An arginine projecting from a loop of mouse RNA-binding protein 12B-A (Rbm12b1) was the most distinctive residue of the site, held between acidic and aromatic side chains of an antibody Fv. Every statement about binding here came from a computed assessment of a predicted structure, and nothing was measured.

The target sequence was: FYVHLKNLSLNTNKRDLRNLFRDTDLTNDQIKFVYKDERRTRYAFVMFKNQKDYNTALGLHKTVLQYRPVLIDPVSR

The starting Fv was: VH: QVQLVQSGAEVKKPGASVKVSCKGSGYTFTDYYMHWVRQAPGQRLEWIGEINPSSGYTKYNQKFKGRVTLTVDISASTAYMELSSLRSEDTAVYYCARDEGYYDAFDIWGQGTLVTVSS VL: DVVMTQSPLSLPVTPGEPASISCRSSQSLVYSYGNTYLSWYLQKPGQSPQLLIYKVSNRDSGVPDRFSGSGSGTDFTLKISRVEAEDVGVYYCMQGTHWPYTFGQGTKVEIK

In silico complex, binder last:
């Protein structure tokens, strides 16, 4: 169960994402920031272990994190 | 109001170094890449490099072969570009430019800093 | 390096008439998820460049709707539906898909 996070602040770290998804069972190894070569982008992928947490995460679409509404889209794989 | 304000014009001799500053205001300085671009007389715009103020990550145009160093002072919301071993062909207007990062375009530019290299 | 080629390099226009500027890249500018990092800038006389269009066709905030961008792959166009006196200056395309970022030569738009 994967979601694609978009429009992240460049200041966002894995702890910030665990707090955003605090109603899920999320650990750091489930979070992957996307890079263009070594250049940090505003994208990340987050894997959820079950449907409940995945649905909870999708419900947070457009929640403001560090002054940016985080876009949260479903992704197969 | 978002703006980038650069340091004043510089006159340098060949072989010297120059350090241009770019102060950002009206936005979260660490949330945007800062780029440097120059424009020599009669030449097209030329990308020099970028810096991520939050991580210190830099990427440089290989044309400058280790002569350029980009830094930031986060507490002052200021980016710096240092160019060493100056040559006459380095005479140009140097710009800082903010990268929005989601759209990958330079949405805010500094006013430019003329660097003149002459003997 | 990706070569960006603009045409024409000089474009005299009559106020109220349309204008069109071509930009061609030596490589495809398509990146992951179909994103194409092609942008357009206007440098008015004595000013810094200003962003007009990002990602081929999206106007930056505050840019009049008489400006439009189009294209794909390697061929891109900026159009001004009705040129105004304030639109004079040099127009640049830029690609941000490949390192290093590169600009076109510029197209000087002036009132004839």
């Amino acid at each position: 169960f994967y979601v694609h996070l978009k429009n992240l602040s460049l200041n966002t770290n894995k702890r910030d994402l665990r707090n955003l998804f605090r109603d899920t069972d999320l650990t750091n190894d489930q979070i992957k920031f996307v890079y263009k070569d070594e250049r940090r982008t505003r994208y990340a992928f987050v894997m959820f272990k079950n449907q409940k947490d995945y649905n909870t995460a999708l419900g947070l679409h457009k929640t403001v994190l560090q002054y940016r509404p985080v876009l949260i889209d479903p992704v197969s794989r | 109001q978002v703006q980038l304000v650069q340091s004043g014009a510089e006159v340098k001799k060949p072989g010297a170094s120059v350090k241009v500053s770019c102060k950002g205001s009206g936005y979260t300085f660490t949330d945007y890449y800062m780029h440097w671009v120059r424009q020599a007389p009669g030449q097209r715009l030329e990308w020099i490099g970028e810096i991520n103020p939050s991580s210190g990550y830099t990427k440089y145009n290989q044309k400058f072969k280790g002569r350029v160093t980009l830094t930031v002072d986060i507490s002052a919301s200021t980016a710096y570009m240092e160019l060493s071993s100056l040559r006459s062909e380095d005479t140009a207007v140097y710009y800082c430019a903010r990268d929005e990062g989601y759209y990958d375009a330079f949405d805010i530019w500094g006013q430019g800093t003329l660097v003149t290299v002459s003997s | 390096d990706v070569v960006m080629t603009q045409s024409p390099l000089s474009l005299p226009v009559t106020p109220g008439e349309p204008a069109s500027i071509s930009c061609r890249s030596s490589q495809s500018l398509v990146y992951s998820y179909g994103n194409t990092y092609l942008s357009w800038y206007l440098q008015k006389p004595g000013q810094s460049p200003q962003l007009l269009i990002y990602k081929v066709s999206n106007r930056d905030s505050g840019v009049p709707d008489r400006f439009s961008g189009s294209g794909s792959g390697t061929d891109f166009t900026l159009k001004i539906s009705r040129v105004e006196a304030e639109d004079v200056g040099v127009y640049y395309c830029m690609q941000g898909t490949h390192w290093p970022y590169t600009f076109g030569q510029g197209t000087k738009v002036e009132i004839k």

Residues of the antibody's heavy and light chains are marked HC and LC, and unmarked residues belong to the target. Numbering runs sequentially along each chain and follows no antibody convention.

In the starting model, that arginine, R39, formed salt bridges with HC E50, HC D99 and HC D104 and lay against HC Y33, HC Y57 and LC W99. HC D31 paired with R42 and R68 while hydrogen bonding to S9 and the L10 backbone, and light-chain backbone groups held K36. Each mutant was built on and compared with the incumbent, the best design up to that point.

The first mutant, LC S39N in CDR-L1, scored below the starting design. Neither serine nor asparagine made lasting contact with the target. LC Y33 gained a hydrogen bond and packing with R77, so the contacts did not explain the decline.

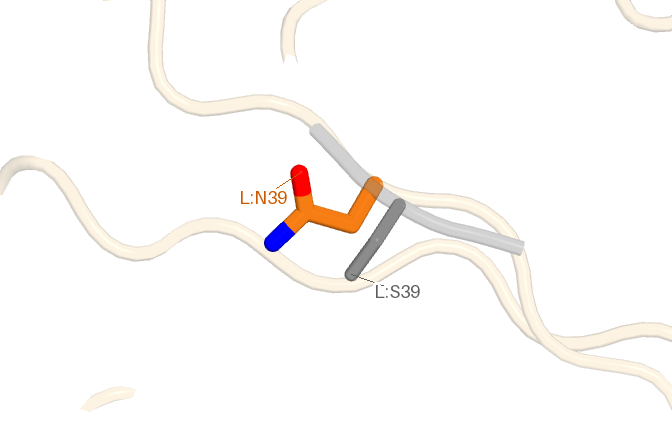
LC S39N is shown with the old side chain gray and the new one orange; target residues, blue in the close-ups, are too distant to appear here. Each close-up shows one of several predicted models, with close polar atoms joined by dashes; the text goes by what most predictions agree on, which may be fewer bonds.

Combining HC Y102W in CDR-H3 with LC Y33E and LC N35Y in CDR-L1 left predicted binding essentially unchanged. The tryptophan still rested on K6 and N7 but exchanged Y43 for L71. LC E33 gave up the tyrosine's packing on F45 and only grazed H4, while LC Y35 brushed Y43. Gains and losses may have cancelled, and the mutations were not kept.

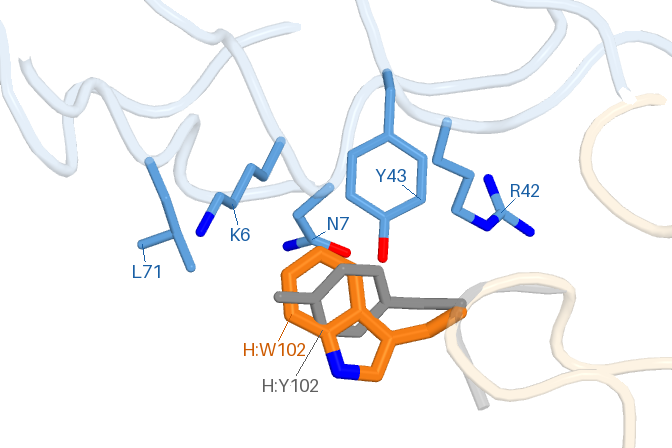
HC Y102W is shown with target K6, N7, R42, Y43 and L71.

HC Y32V, in CDR-H1, was predicted to be deleterious. The tyrosine had lightly touched L10, R42 and R68, and the shorter valine no longer reached R68. New backbone hydrogen bonds appeared elsewhere, but HC T30 lost its bond to N11. The ring may have helped position the loop, and it was retained.

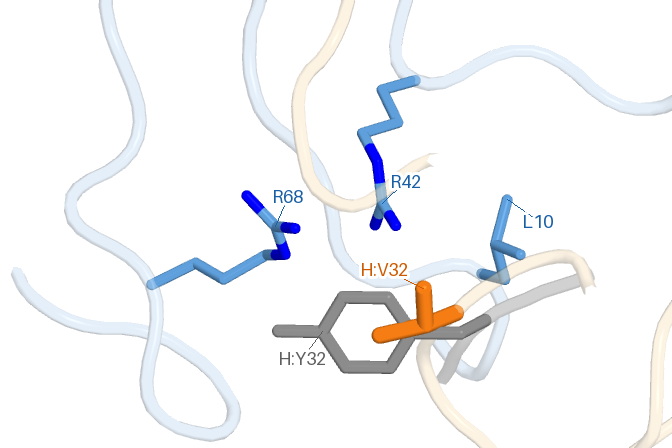
HC Y32V appears beside target L10, R42 and R68.

A mutant carrying HC T28E, HC Y57W and LC W99Y scored about level with the incumbent and was set aside. HC residue 28 stayed at the fringe of N11 and Y67, and the CDR-H2 tryptophan covered E38 and R39 as tyrosine had. In CDR-L3, LC Y99 lay against D37, without the indole's hydrogen bond to that residue or its packing on R39. HC E100 gained a salt bridge to R42, whereas HC E50 and HC Y102 lost packing on R39 and N7, respectively.

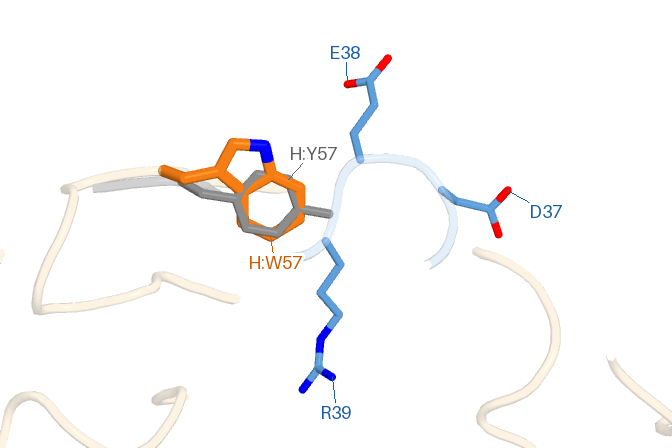
HC Y57W is drawn with target D37, E38 and R39.

With LC K55G, LC D60F and LC W99Y, predicted binding was improved, and this mutant became the incumbent. Neither CDR-L2 position, 55 or 60, engaged the target before or after, and LC Y99 again traded the tryptophan's contacts for packing on D37. HC E50 lost its packing on R39, but LC Y33 settled against V34, and hydrogen bonds joined LC N35 to Y43 and LC Y101 to K36. The light chain may have seated differently, although no single mutation could be credited.

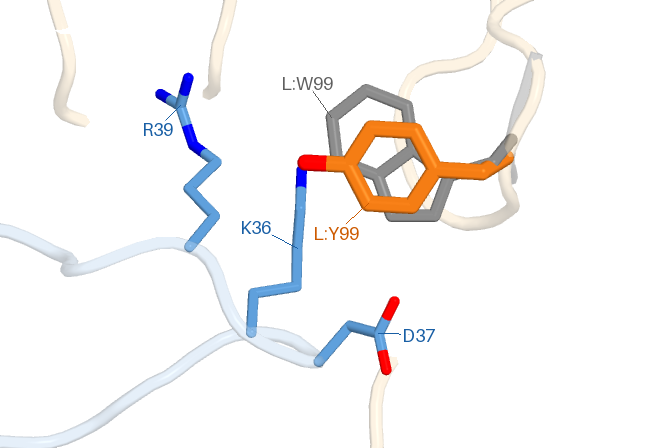
LC W99Y is shown near target K36, D37 and R39.

The CDR-H1 mutations HC T30N, HC D31L and HC Y33M, together with LC Y99Q, made the Fv far less likely to bind, by the model, and were discarded. No reliable placement on the target emerged, so new contacts could not be read. Previously, HC T30 had bonded to N11, HC D31 had bridged R42 and R68, HC Y33 had lain against L10 and R39 while bonding to the R40 backbone, and LC Y99 had touched D37. Leucine cannot form salt bridges, and methionine has neither ring nor hydroxyl. These were plausible causes, but their effects could not be separated.

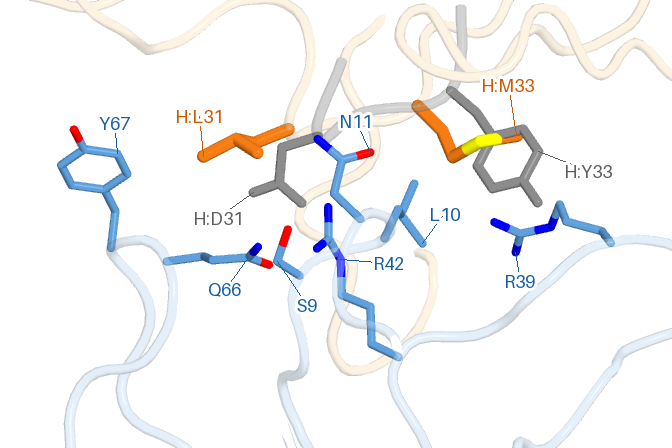
HC D31L and HC Y33M are shown with target residues including S9, L10, N11, R39 and R42.

HC K59R with LC Y33D, LC G34D and LC S39N scored slightly above the incumbent and replaced it. The CDR-H2 arginine formed a salt bridge to D37, where lysine had found no partner. None of the new CDR-L1 residues held on to the target, and the packing of LC Y33 on V34 and Y43 disappeared. So did the recently gained hydrogen bonds to Y43 and K36 and the contact of HC Y102 with N7. The new bridge, or added negative charge near a basic surface, may have compensated.

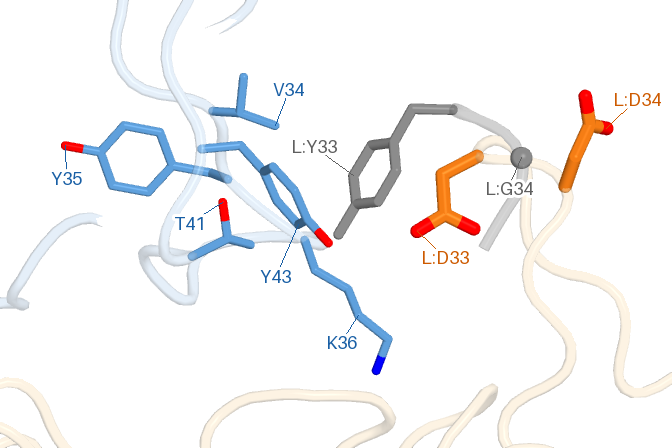
LC Y33D and LC G34D appear with target V34, Y35, K36, T41 and Y43.

The reversions HC R59K and LC D33Y reduced predicted binding, and the incumbent stood. Lysine lost the bridge to D37, and the restored tyrosine merely skimmed F45. At least one of HC R59 and LC D33 therefore seemed useful in this background.

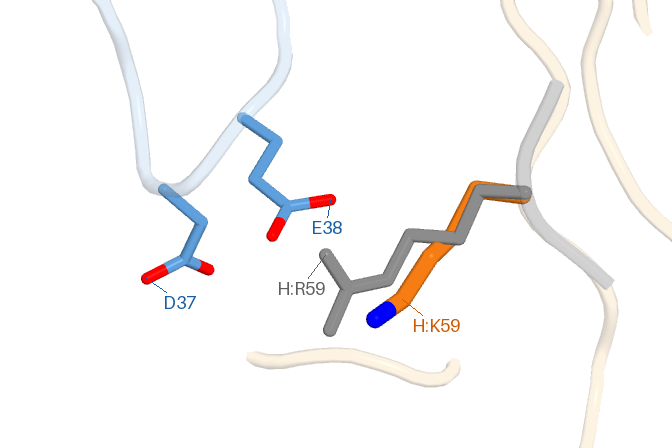
HC R59K is drawn beside target D37 and E38.

The pair HC T28Y and HC Y57W was predicted to be neutral and was not adopted. Tyrosine turned a glancing contact with Y67 into real packing, while tryptophan kept the contacts with E38 and R39. LC Y31 gained a hydrogen bond to D37, but HC R59 came close to R39, and repulsion between the arginines may have offset the gains.

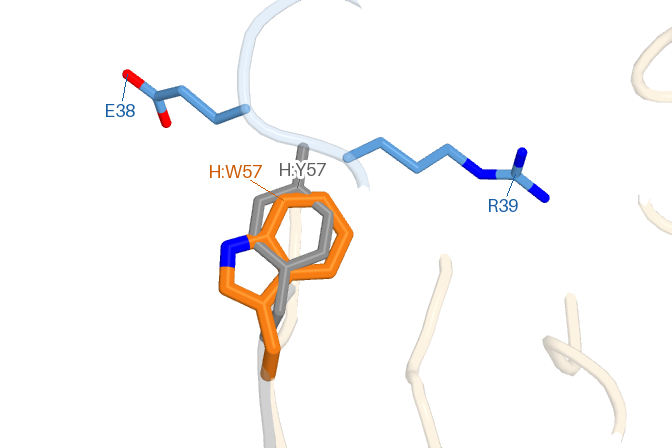
HC Y57W is shown with target E38 and R39.

LC H98R, alone in CDR-L3, scored much like the incumbent, which was retained. Neither side chain had a steady partner on the target. HC D31 lost some packing on R68, with no evident cost.

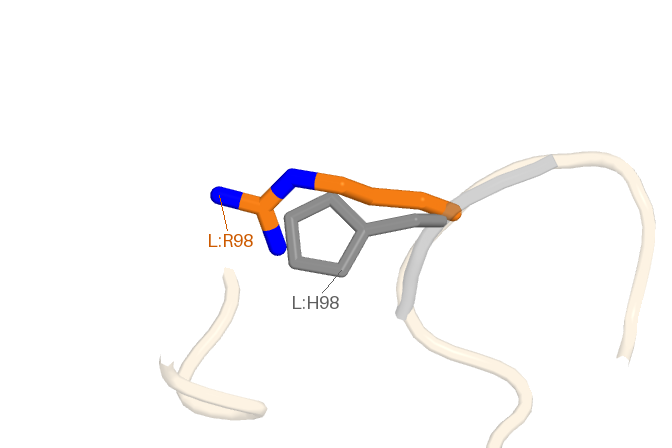
LC H98R is shown with no target residue near enough to draw.

When HC S55Y and HC R59K accompanied LC H98R, predicted binding was reduced and the mutant was dropped. Unlike serine, the CDR-H2 tyrosine reached the target, bonding to the L10 backbone and both bonding to and lying against R40. LC R98 remained unengaged. Further contacts formed with N7, N11 and D37, but the salt bridge from HC residue 59 was lost, as was the packing of HC Y57 on R39 and HC D31 on R68. The additions apparently did not repay these losses.

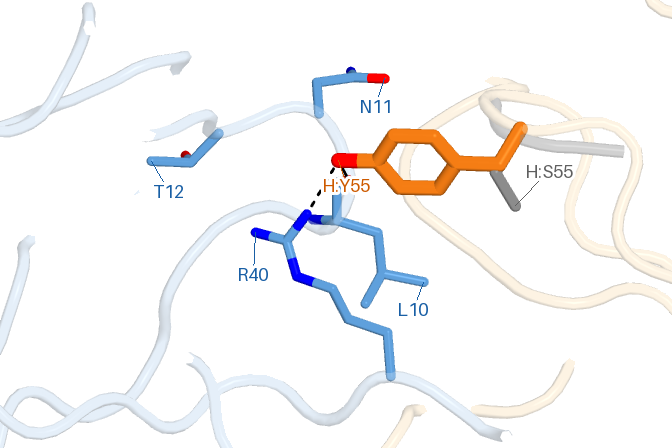
HC S55Y appears with target L10, N11, T12 and R40.

The combination of HC T28E, HC Y57W and HC R59K was predicted to be beneficial and gave a new incumbent. Glutamate only grazed Y67 and no longer touched N11, tryptophan covered E38 and R39 as tyrosine had, and lysine surrendered the bridge to D37. These contacts did not account for the gain. A broad indole can suit an arginine, and an acid can suit a basic site, but the same two mutations had been neutral alongside LC W99Y in the starting Fv. Any benefit probably depended on the surrounding sequence.

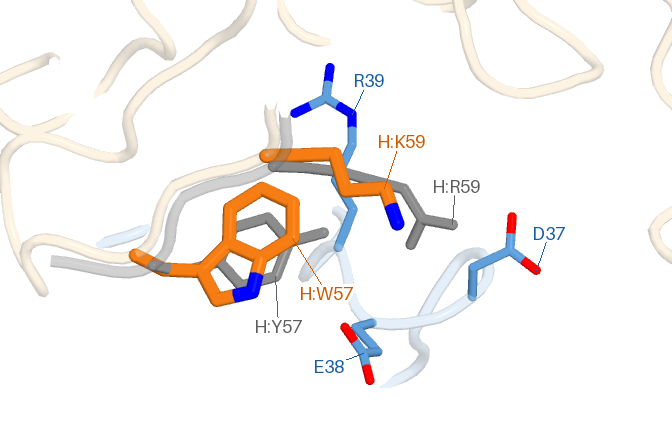
HC Y57W and HC R59K are drawn with target D37, E38 and R39.

A mutant with HC Y32W and LC T97Y was less likely to bind, by the model, and was not kept. HC Y32 had by now acquired a hydrogen bond to R68, which tryptophan replaced with packing. In CDR-L3, a faint contact with K36 became a backbone hydrogen bond, and HC Y102 regained packing on N7. Taken with the valine result, this suggested a preference for tyrosine at HC position 32, though the light-chain mutation could have contributed.

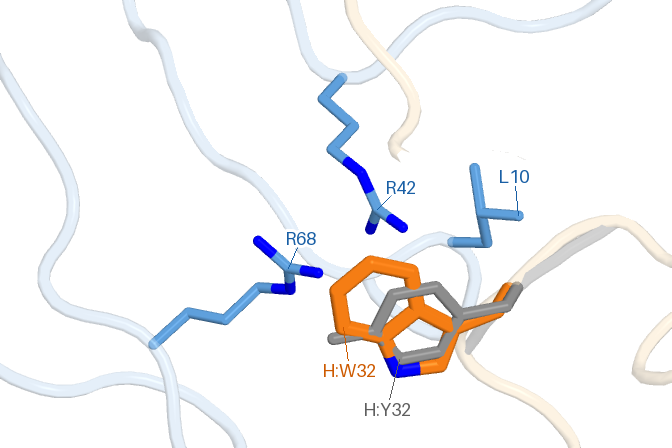
HC Y32W is shown beside target L10, R42 and R68.

Together, HC E28T, LC Y31W and LC H98R scored below the incumbent. Threonine restored a slight touch on N11, and the arginine again found no partner. The CDR-L1 tryptophan still lay against K36 and D37 but lacked the tyrosine's hydrogen bond to the D37 backbone. Losing that bond or the glutamate's charge may have outweighed new contacts of LC T97 with K36 and LC Y99 with R39.

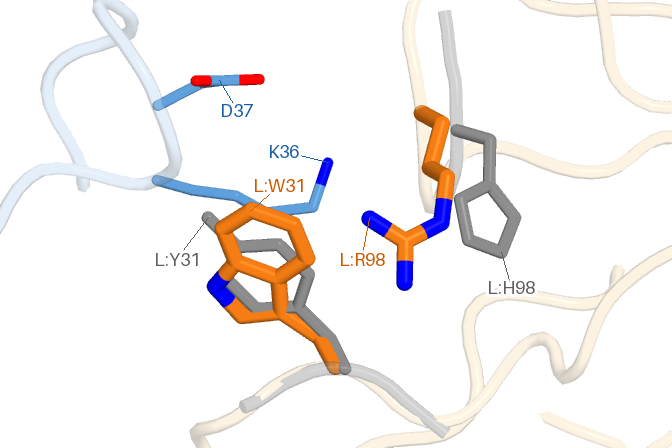
LC Y31W and LC H98R appear with target K36 and D37.

The best design overall thus carried HC T28E and HC Y57W with LC Y33D, LC G34D, LC S39N, LC K55G, LC D60F and LC W99Y. Its predicted binding was greatly improved over the start, and its interface was modelled with confidence.

Its sequence was: VH: QVQLVQSGAEVKKPGASVKVSCKGSGYEFTDYYMHWVRQAPGQRLEWIGEINPSSGWTKYNQKFKGRVTLTVDISASTAYMELSSLRSEDTAVYYCARDEGYYDAFDIWGQGTLVTVSS VL: DVVMTQSPLSLPVTPGEPASISCRSSQSLVYSDDNTYLNWYLQKPGQSPQLLIYGVSNRFSGVPDRFSGSGSGTDFTLKISRVEAEDVGVYYCMQGTHYPYTFGQGTKVEIK

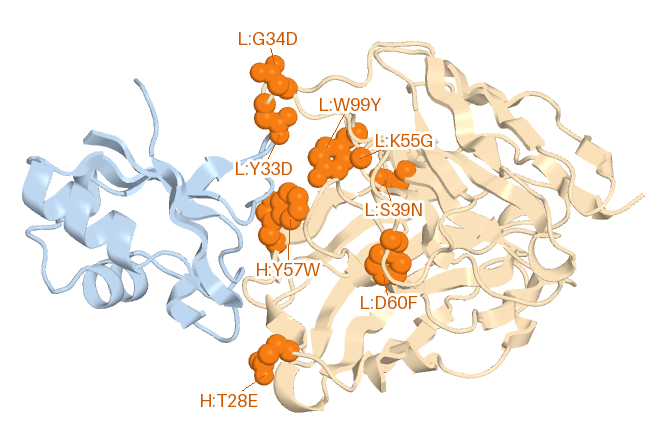
The final complex is shown with the target pale blue, the binder pale orange and the side chains that differ from the start as orange spheres.

The predictions favored a binder that met this basic site with carboxylates and aromatic rings. R39 was held by the acids HC E50, HC D99 and HC D104 and flanked by HC Y33 and an aromatic residue at HC position 57. HC D31 paired with R42 and R68, supported by hydrogen bonds from HC T30 to N11, HC Y32 to R68 and HC Y102 to N7. K36 was served by HC D104, the rings of LC Y31 and LC Y37, and the LC G96 backbone.

Around this core, the favored combinations included peripheral acids and CDR-L2 changes that made no direct contact, while a salt bridge to D37 was dispensable. The predictions argued against stripping the acid and rings from CDR-H1 and, less certainly, against replacing the hydrogen-bonding tyrosines HC Y32 and LC Y31 with tryptophan. Extra aromatic contacts at the rim did not reliably improve predicted binding.